The target was a protein-tyrosine-phosphatase from Silvanigrellaceae.

Target sequence: MEKINSILVVCLGNICRSPYAEYKLKELLKNKNQQNINVSSAGIYAMVGEKAHELSIQVGQERGLNLNAHIARQLNNKLIFENDLILVMDTAQKNRIEENYAAAKGKVRCLGEFRNQSVQDPYGKPYSAYEEMAHLVDDCLNDWVNEILV

Starting binder sequence: NLGEYISREDAEALHERLIELIKEAANVDIEAFEKYMKEEYELIARLKANGKLDLAKDLNERMYYAFQ

Predicted complex (target, then binder):
């Protein structure tokens, strides 16, 4: 993989999946002494200005992450341009971003691509869906850290 | 103007119009899409500045389900 200095994680609303993934990835990179790699998140149709969903905050807290500082923000061309790797939740999101943003070409990868899995949207579902999301995201991000640092 | 008053009825009408424009621009005209998304964001912020926190949250959620 080409050298990656900045990673943007994208989901639909930027309140459930991508805030959790952002904070988890920051933790994994910190544990590898790679804090020089910038990590941030955004939404395709973000709930701009909202905090992370309470259940994402809860599942993060149970896993040692503090999502309380997260504020949802809208994906735009500047964010696409500024990042080397854009991680999305499924192929539909990948296609949507690549169709809308010329600068995204060659940068967009599915978070679960090494496992052939999509990260399902837990919004509006019980806490168990957030636990399943967190478990899968943790595994996928471990895959990505190994890919990035090789 | 984020501090400028807006009625619930006007905010909802503007929101519905913006959602239509965003849908029309999506996958067709990225500059228009970004413009209308920014206008929707500004509407939400304006509602918050006016103390209409429940409406701001409701419109944010409506946008989420419109594009789900």

All structures and binding effects described here were predicted by computation, not measured in a laboratory.

## Step 1: Ala49

With isoleucine in place of the binder's Ala49, predicted affinity increased relative to the starting design. Neither side chain made lasting contact with the target. Elsewhere, binder Asn60 gained a hydrogen bond to target Glu50, and binder Tyr64 settled against target Asp121, so the bulkier residue may have acted indirectly, from within the second helix. The mutation was carried forward.

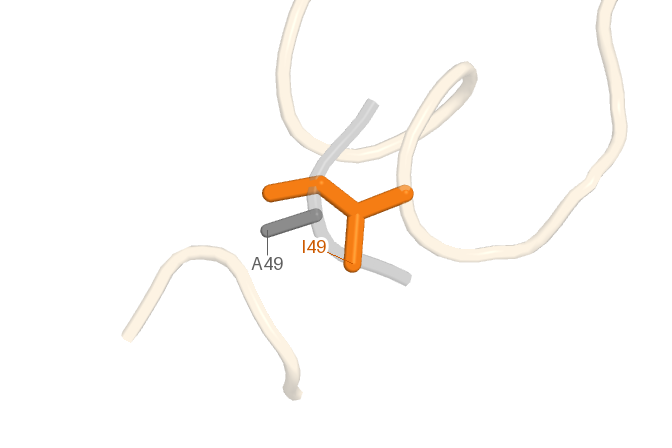
Isoleucine (orange) in place of binder Ala49 (gray), with no target residue, blue in these close-ups, near enough to be drawn. Here and below, any dashes link polar atoms that lie close in one sampled model; a bond that most other predictions lack is treated as absent in the text.

## Step 2: Glu34, Met37 and Lys48

Introduced together into the binder, aspartate in place of Glu34, threonine in place of Met37 and arginine in place of Lys48 severely impaired predicted binding. The variant could not be placed reliably on the target. Previously, Glu34 had grazed the target, Met37 had rested on target Tyr45, and Lys48 had formed a salt bridge with target Glu50. Both charges were preserved, but all three side chains changed in reach, and their effects could not be separated.

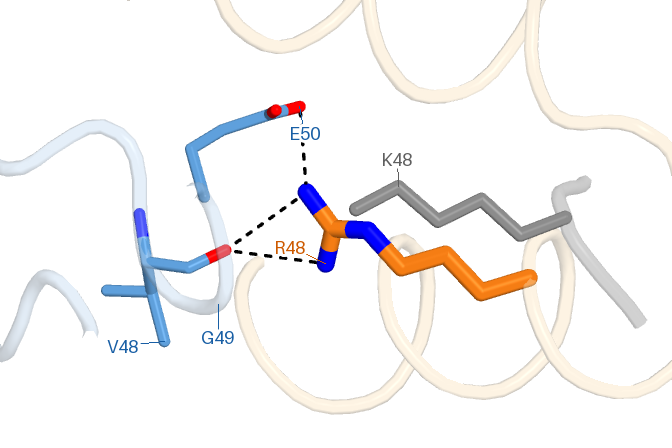
Arginine in place of binder Lys48, with target Val48, Gly49 and Glu50.

## Step 3: Glu34

As a variant of the best design so far, the binder with only aspartate in place of Glu34 was a weaker predicted binder. Glutamate had brushed target Asn76, Asn77 and Tyr101, whereas aspartate, one carbon shorter, brushed only Tyr101. Binder Gln68 also lost its packing against target Leu12. These small losses may have accounted for the decline.

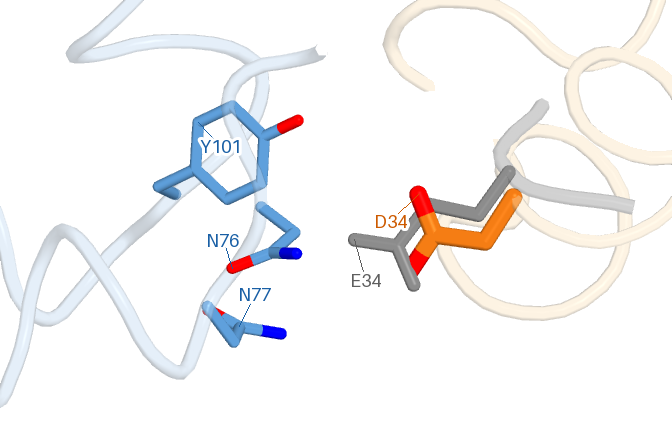
Aspartate in place of binder Glu34, with target Asn76, Asn77 and Tyr101.

## Step 4: Glu34, Met37 and Met63

The binder next received aspartate in place of Glu34, threonine in place of Met37 and tyrosine in place of Met63, and computed affinity decreased relative to the best design so far. Tyr63 lay against target Tyr45, which methionine had only skimmed. However, the short, branched Thr37 gave up that same ring for a faint contact with target Gln74. Asp34 lost touch with the target, and binder Tyr64 no longer packed against target Asp121.

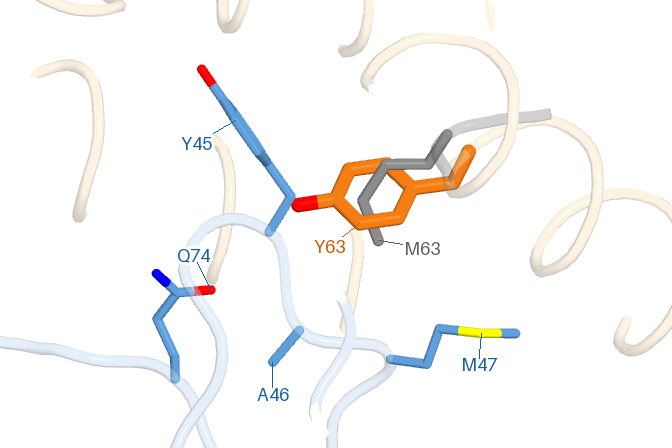
Tyrosine in place of binder Met63, with target Tyr45, Ala46, Met47 and Gln74.

## Step 5: Ile19

Valine in place of the binder's Ile19 impaired modelled binding. Neither residue engaged the target, so the contacts did not explain the result. Removing a carbon may have loosened the binder's own packing around its first helix.

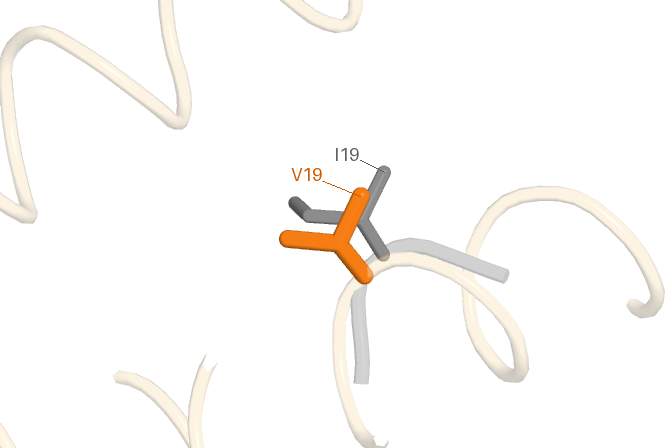
Valine in place of binder Ile19, with no target residue near enough to be drawn.

## Step 6: Ile22, Phe33 and Tyr64

The variant with alanine in place of Ile22, arginine in place of Phe33 and glutamine in place of Tyr64 was predicted to be a far weaker binder, and no dependable complex emerged. Ile22 and Phe33 had both lain against target Tyr45. Tyr64 had covered target Leu12, Gly13, Met47, Asp121 and Tyr123 while hydrogen bonding to Asp121. Stripping large nonpolar surfaces from both sites at once probably removed too much of the interface.

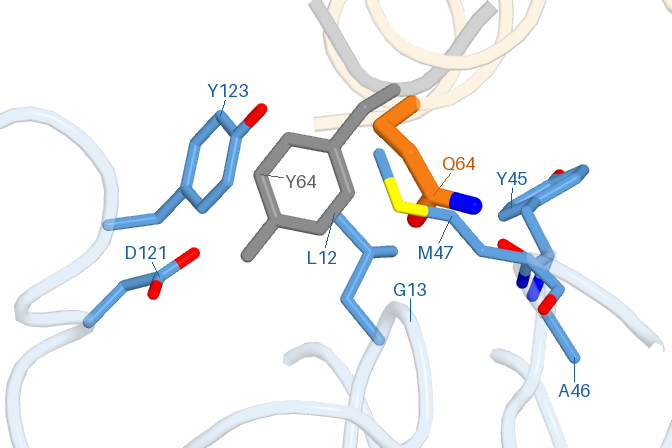
Glutamine in place of binder Tyr64, overlaid on the earlier pose, with target residues including Leu12, Met47, Asp121 and Tyr123.

## Step 7: Glu61 and Tyr64

With aspartate in place of Glu61 and arginine in place of Tyr64 on the binder, predicted affinity fell sharply, and the binding geometry became uncertain. Glu61 had hydrogen bonded to target Tyr123, a bond that a shorter acid might not reach. Arginine could in principle pair with target Asp121, but it lacked the aromatic ring that had fitted among the neighbouring side chains. Either mutation could have been responsible.

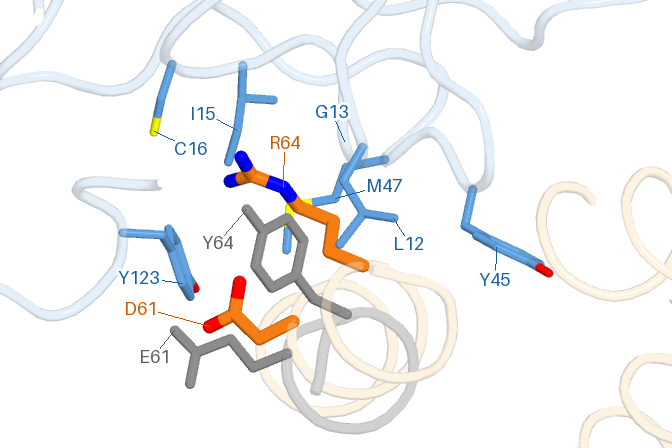
Arginine in place of binder Tyr64 and aspartate in place of Glu61, overlaid on the earlier pose, with target residues including Leu12, Ile15, Met47 and Tyr123.

## Step 8: Glu34 and Met63

When introduced into the binder, aspartate in place of Glu34 and tyrosine in place of Met63 greatly improved predicted binding, and both were carried forward. Where methionine had made only glancing contacts, Tyr63 packed against target Tyr45 and Met47 and hydrogen bonded to the backbone of Tyr45. Asp34 merely brushed target Tyr101. Binder Tyr64 traded target Gly13 for Ile15, binder Ile30 left target Asn100, and binder Glu61 lost its bond to target Tyr123.

Since Asp34 alone had been unfavorable in step 3, the gain pointed to Tyr63, whose ring and hydroxyl apparently suited a site offering both nonpolar surface and exposed backbone. Step 4 had differed from this variant only by Thr37, which showed that losing Met37 was costly.

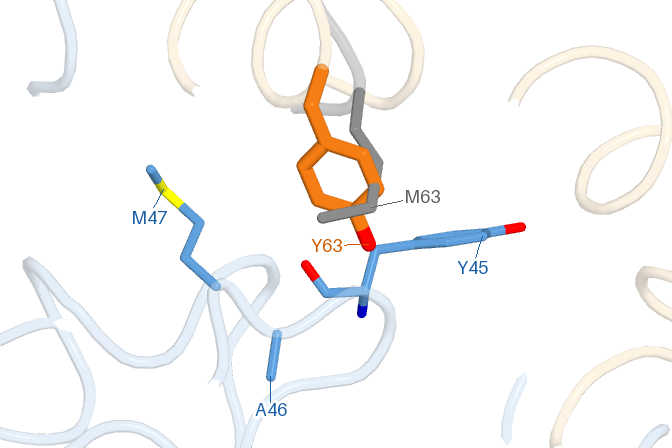
Tyrosine in place of binder Met63, with target Tyr45, Ala46 and Met47.

## Step 9: Phe33

As a variant of the best design so far, the design with isoleucine in place of Phe33 was a much weaker predicted binder. Phenylalanine had pressed against target Tyr45, but isoleucine only grazed it and target Gln74. Binder Asn27 lost its hydrogen bonds to target Asn100, and binder Tyr63 its bond to the Tyr45 backbone. Hydrophobicity alone was evidently insufficient, and the broad, flat ring probably helped to seat the surrounding interface.

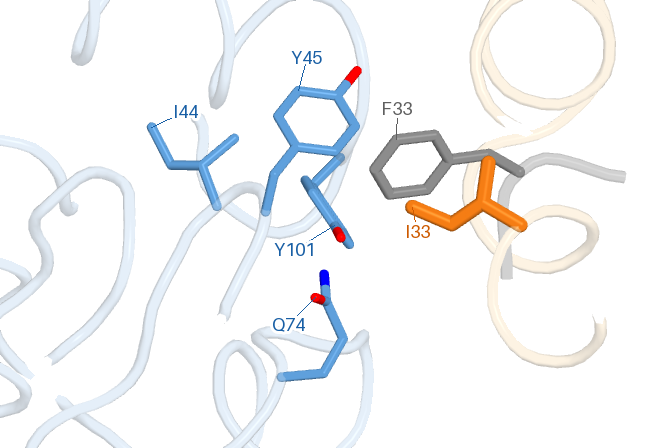
Isoleucine in place of binder Phe33, with target Ile44, Tyr45, Gln74 and Tyr101.

## Step 10: Tyr41, Glu61 and Tyr65

With alanine in place of Tyr41, threonine in place of Glu61 and lysine in place of Tyr65 on the binder, computed affinity increased, and all three mutations were carried forward. Ala41 still reached target Val48. Position 61 remained in slight contact with target Tyr123, and Lys65 only skimmed that ring where tyrosine had packed against it.

The new contacts lay elsewhere: binder Ala26 met target Tyr45, binder Asn27 nestled against target Asn100, and binder Met37 reached target Ala46. Shedding bulk may have let the binder sit closer, although no single mutation could be credited.

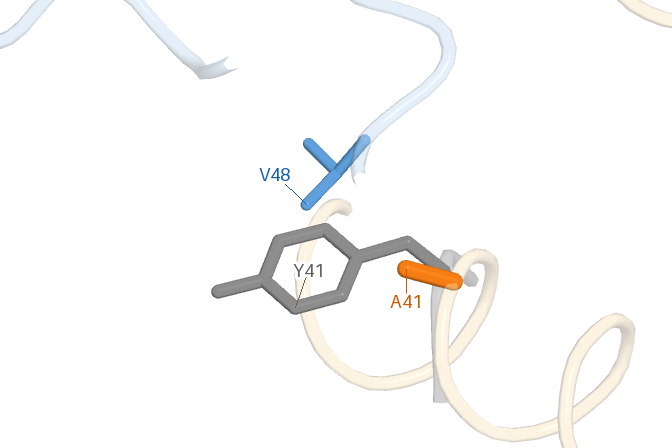
Alanine in place of binder Tyr41, with target Val48.

## Step 11: Lys23, Met37 and Asp54

Arginine in place of Lys23, threonine in place of Met37 and alanine in place of Asp54 together severely impaired the binder's predicted affinity, leaving no trustworthy model of the complex. Of the original residues, only Met37 had engaged the target, at Tyr45 and Ala46. Its loss was a plausible cause, as in step 4, though the other mutations may have contributed.

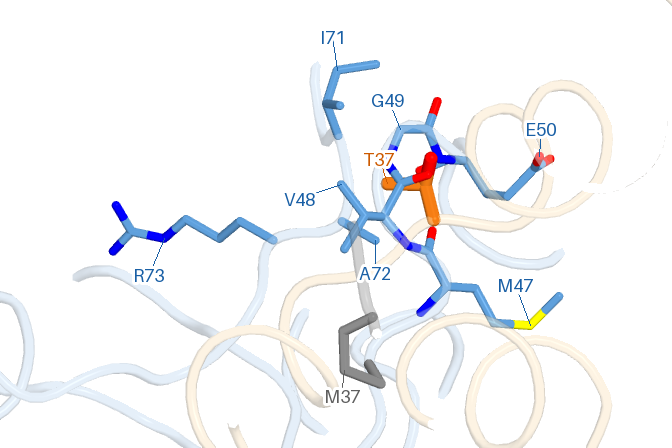
Threonine in place of binder Met37, overlaid on the earlier pose, with target residues including Met47, Val48, Ala72 and Arg73.

## Step 12: Tyr63 and Lys65

The variant with phenylalanine in place of Tyr63 and isoleucine in place of Lys65 was a weaker binder in the prediction. Phe63 kept the packing against target Tyr45 and Met47 but lost the hydrogen bonds to the backbone of target Tyr45 and Ala46. Ile65 fell out of contact, and binder Ala26 left target Tyr45. The missing hydroxyl was a likely explanation, although it was not tested alone.

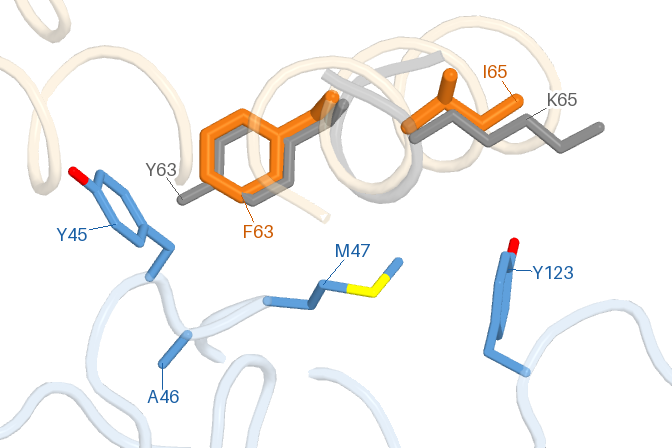
Phenylalanine in place of binder Tyr63 and isoleucine in place of Lys65, with target Tyr45, Ala46, Met47 and Tyr123.

## Step 13: Ile19 and Met37

With valine in place of Ile19 and threonine in place of Met37 on the binder, modelled affinity decreased. Position 19 remained clear of the target, while Thr37 lay against target Gln74 instead of Tyr45 and Ala46. Binder Ala26 and Asn27 lost contacts, and new ones, including a hydrogen bond from binder Asp34 to target Tyr101, apparently did not compensate. Each mutation had been unfavorable before, so both may have contributed.

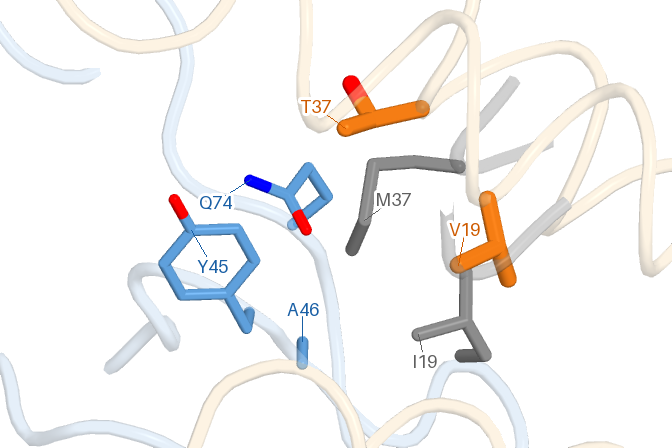
Threonine in place of binder Met37 and valine in place of Ile19, with target Tyr45, Ala46 and Gln74.

## Step 14: Ala26, Asn60 and Phe67

When introduced into the binder, isoleucine in place of Ala26, valine in place of Asn60 and valine in place of Phe67 greatly impaired predicted binding, and the orientation on the target was unresolved. Ala26 and Phe67 had both adjoined target Tyr45, where enlarging one might have caused crowding and shrinking the other might have left a gap. Asn60 had rested on target Met47 and hydrogen bonded to target Glu50, a bond that valine's side chain could not make.

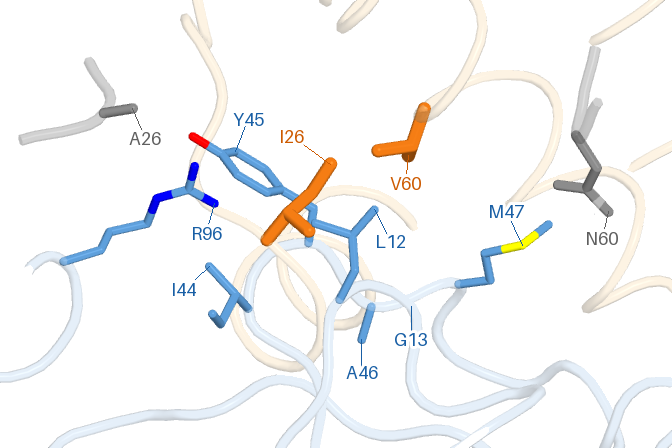
Valine in place of binder Asn60 and isoleucine in place of Ala26, overlaid on the earlier pose, with target residues including Ile44, Tyr45, Met47 and Arg96.

## Step 15: Ala13, Lys23 and Lys48

The variant with lysine in place of Ala13, arginine in place of Lys23 and arginine in place of Lys48 was expected to bind far more weakly. Positions 13 and 23 stayed away from the target. Arg48 kept the salt bridge with target Glu50, lay against target Gly49 and hydrogen bonded to the backbone of target Val48. Despite these and other gains, binder Ile22 and Ala26 left target Tyr45, and binder Asn27 lost its packing against target Asn100. Extra polar bonds apparently could not replace that fit, though the cause of the shift was unclear.

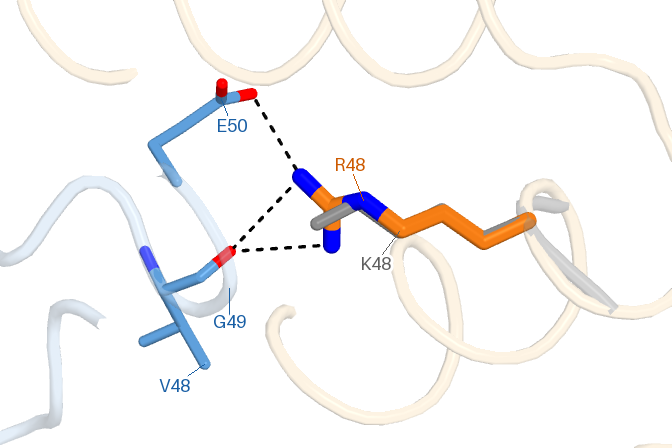
Arginine in place of binder Lys48, with the old binder overlaid on the new pose beside target Val48, Gly49 and Glu50.

## Step 16: Ile30 and Tyr64

With tyrosine in place of Ile30 and tryptophan in place of Tyr64 on the binder, predicted affinity decreased. Position 30 exchanged packing against target Tyr101 for a hydrogen bond to the backbone of target Asn100. Trp64 retained target Met47, Tyr123 and Asp121, including the hydrogen bond, but lost Leu12 and Ile15. Binder Asn27 and Gln68 also lost hydrogen bonds. The larger rings seemed to fit less well, but their effects were not separated.

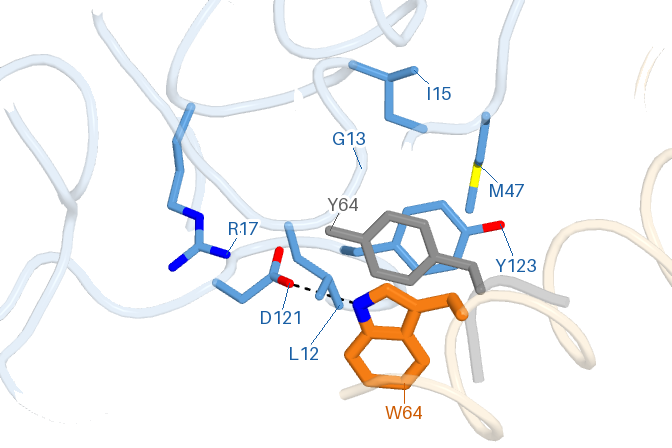
Tryptophan in place of binder Tyr64, with target residues including Leu12, Ile15, Met47, Asp121 and Tyr123.

## Step 17: Ala41 and Asn60

Tyrosine in place of Ala41 and valine in place of Asn60 severely impaired the binder's computed affinity, and no convincing arrangement was found. The first mutation restored bulk beside target Val48, and the second removed the amide that had bonded to target Glu50. Earlier designs had accommodated Tyr41, so Val60 was the likelier cause.

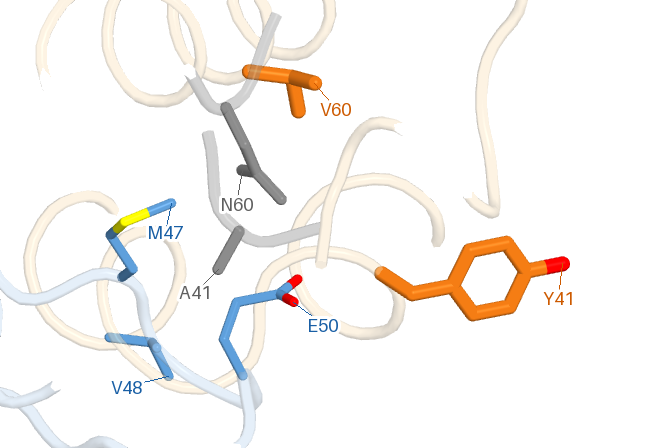
Valine in place of binder Asn60 and tyrosine in place of Ala41, overlaid on the earlier pose, with target Met47, Val48 and Glu50.

## Step 18: Phe33 and Asn60

The variant with isoleucine in place of Phe33 and aspartate in place of Asn60 was a far weaker predicted binder, with no reliable position on the target. Aspartate replaced a hydrogen bond donor with a negative charge that would probably repel target Glu50. However, losing the Phe33 ring from target Tyr45 had been very costly by itself in step 9, so the share due to Asp60 remained unknown.

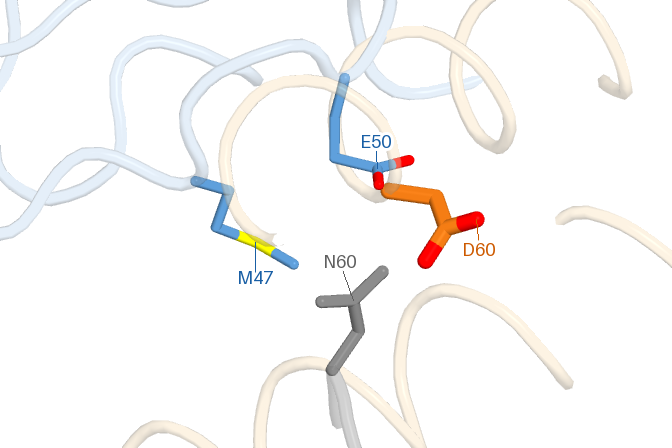
Aspartate in place of binder Asn60, overlaid on the earlier pose, with target Met47 and Glu50.

## Step 19: Ile22, Asp34 and Gln68

With proline in place of Ile22, glutamate in place of Asp34 and tyrosine in place of Gln68 on the binder, predicted affinity dropped steeply, and the complex could not be modelled with confidence. Ile22 had lain against target Tyr45, Asp34 had made no lasting contact, and Gln68 had hydrogen bonded to the backbone of target Tyr123. Proline lacks a backbone amide hydrogen and may have distorted the first helix, but it was not tested alone.

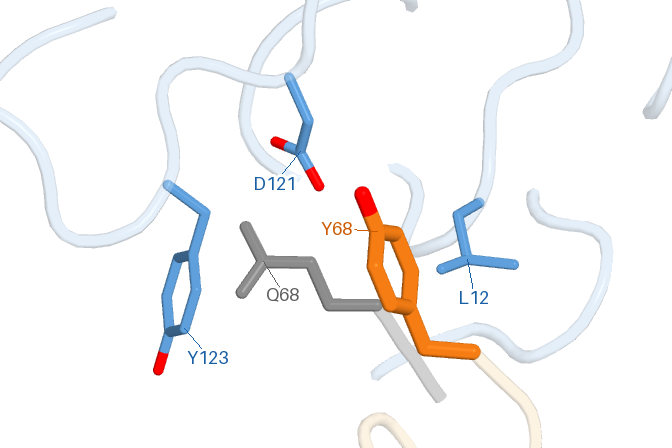
Tyrosine in place of binder Gln68, with target Leu12, Asp121 and Tyr123.

## The resulting design

The best design overall came from step 10 and carried the mutations to Asp34, Ala41, Ile49, Thr61, Tyr63 and Lys65. It was predicted to bind far better than the starting design, with a confidently modelled interface.

Final binder sequence: NLGEYISREDAEALHERLIELIKEAANVDIEAFDKYMKEEAELIARLKINGKLDLAKDLNTRYYKAFQ

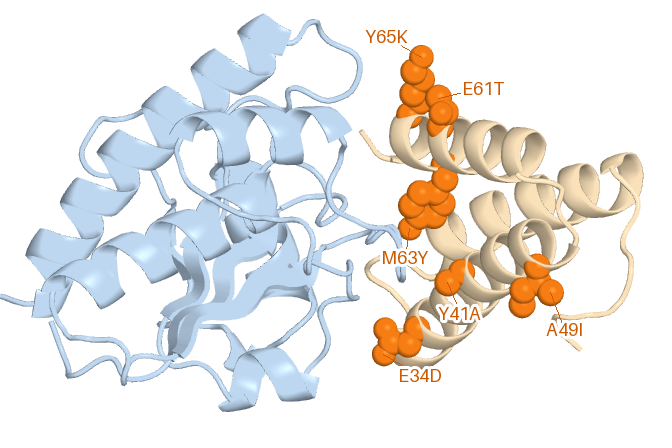
The final complex, with the target in pale blue, the binder in pale orange and the side chains that differ from the start as orange spheres.

The predictions favored a binder that surrounded target Tyr45 with nonpolar surface, supplied by binder Ile22, Ala26, Phe33, Met37, Tyr63 and Phe67. The clearest preferences were an aromatic ring at 33, a long, flexible methionine at 37, and a tyrosine at 63 that could both pack and bond to the target backbone. At a second site, they favored binder Tyr64, bonded to target Asp121 amid Leu12, Ile15, Met47 and Tyr123, although its replacements were only tested alongside other mutations.

Around these sites, the favored design paired the donor Asn60 and the positive Lys48 with target Glu50, Asn27 with target Asn100, and Gln68 with the backbone of target Tyr123. It set nonpolar Ile30 against target Tyr101 and a small Ala41 against target Val48. Away from the interface, isoleucine was preferred at binder positions 19 and 49. The predictions argued against isoleucine at 33 and threonine at 37 and, less conclusively, against replacing Tyr64, removing the donor at 60, putting proline in a helix, or gaining peripheral hydrogen bonds at the expense of packing around target Tyr45.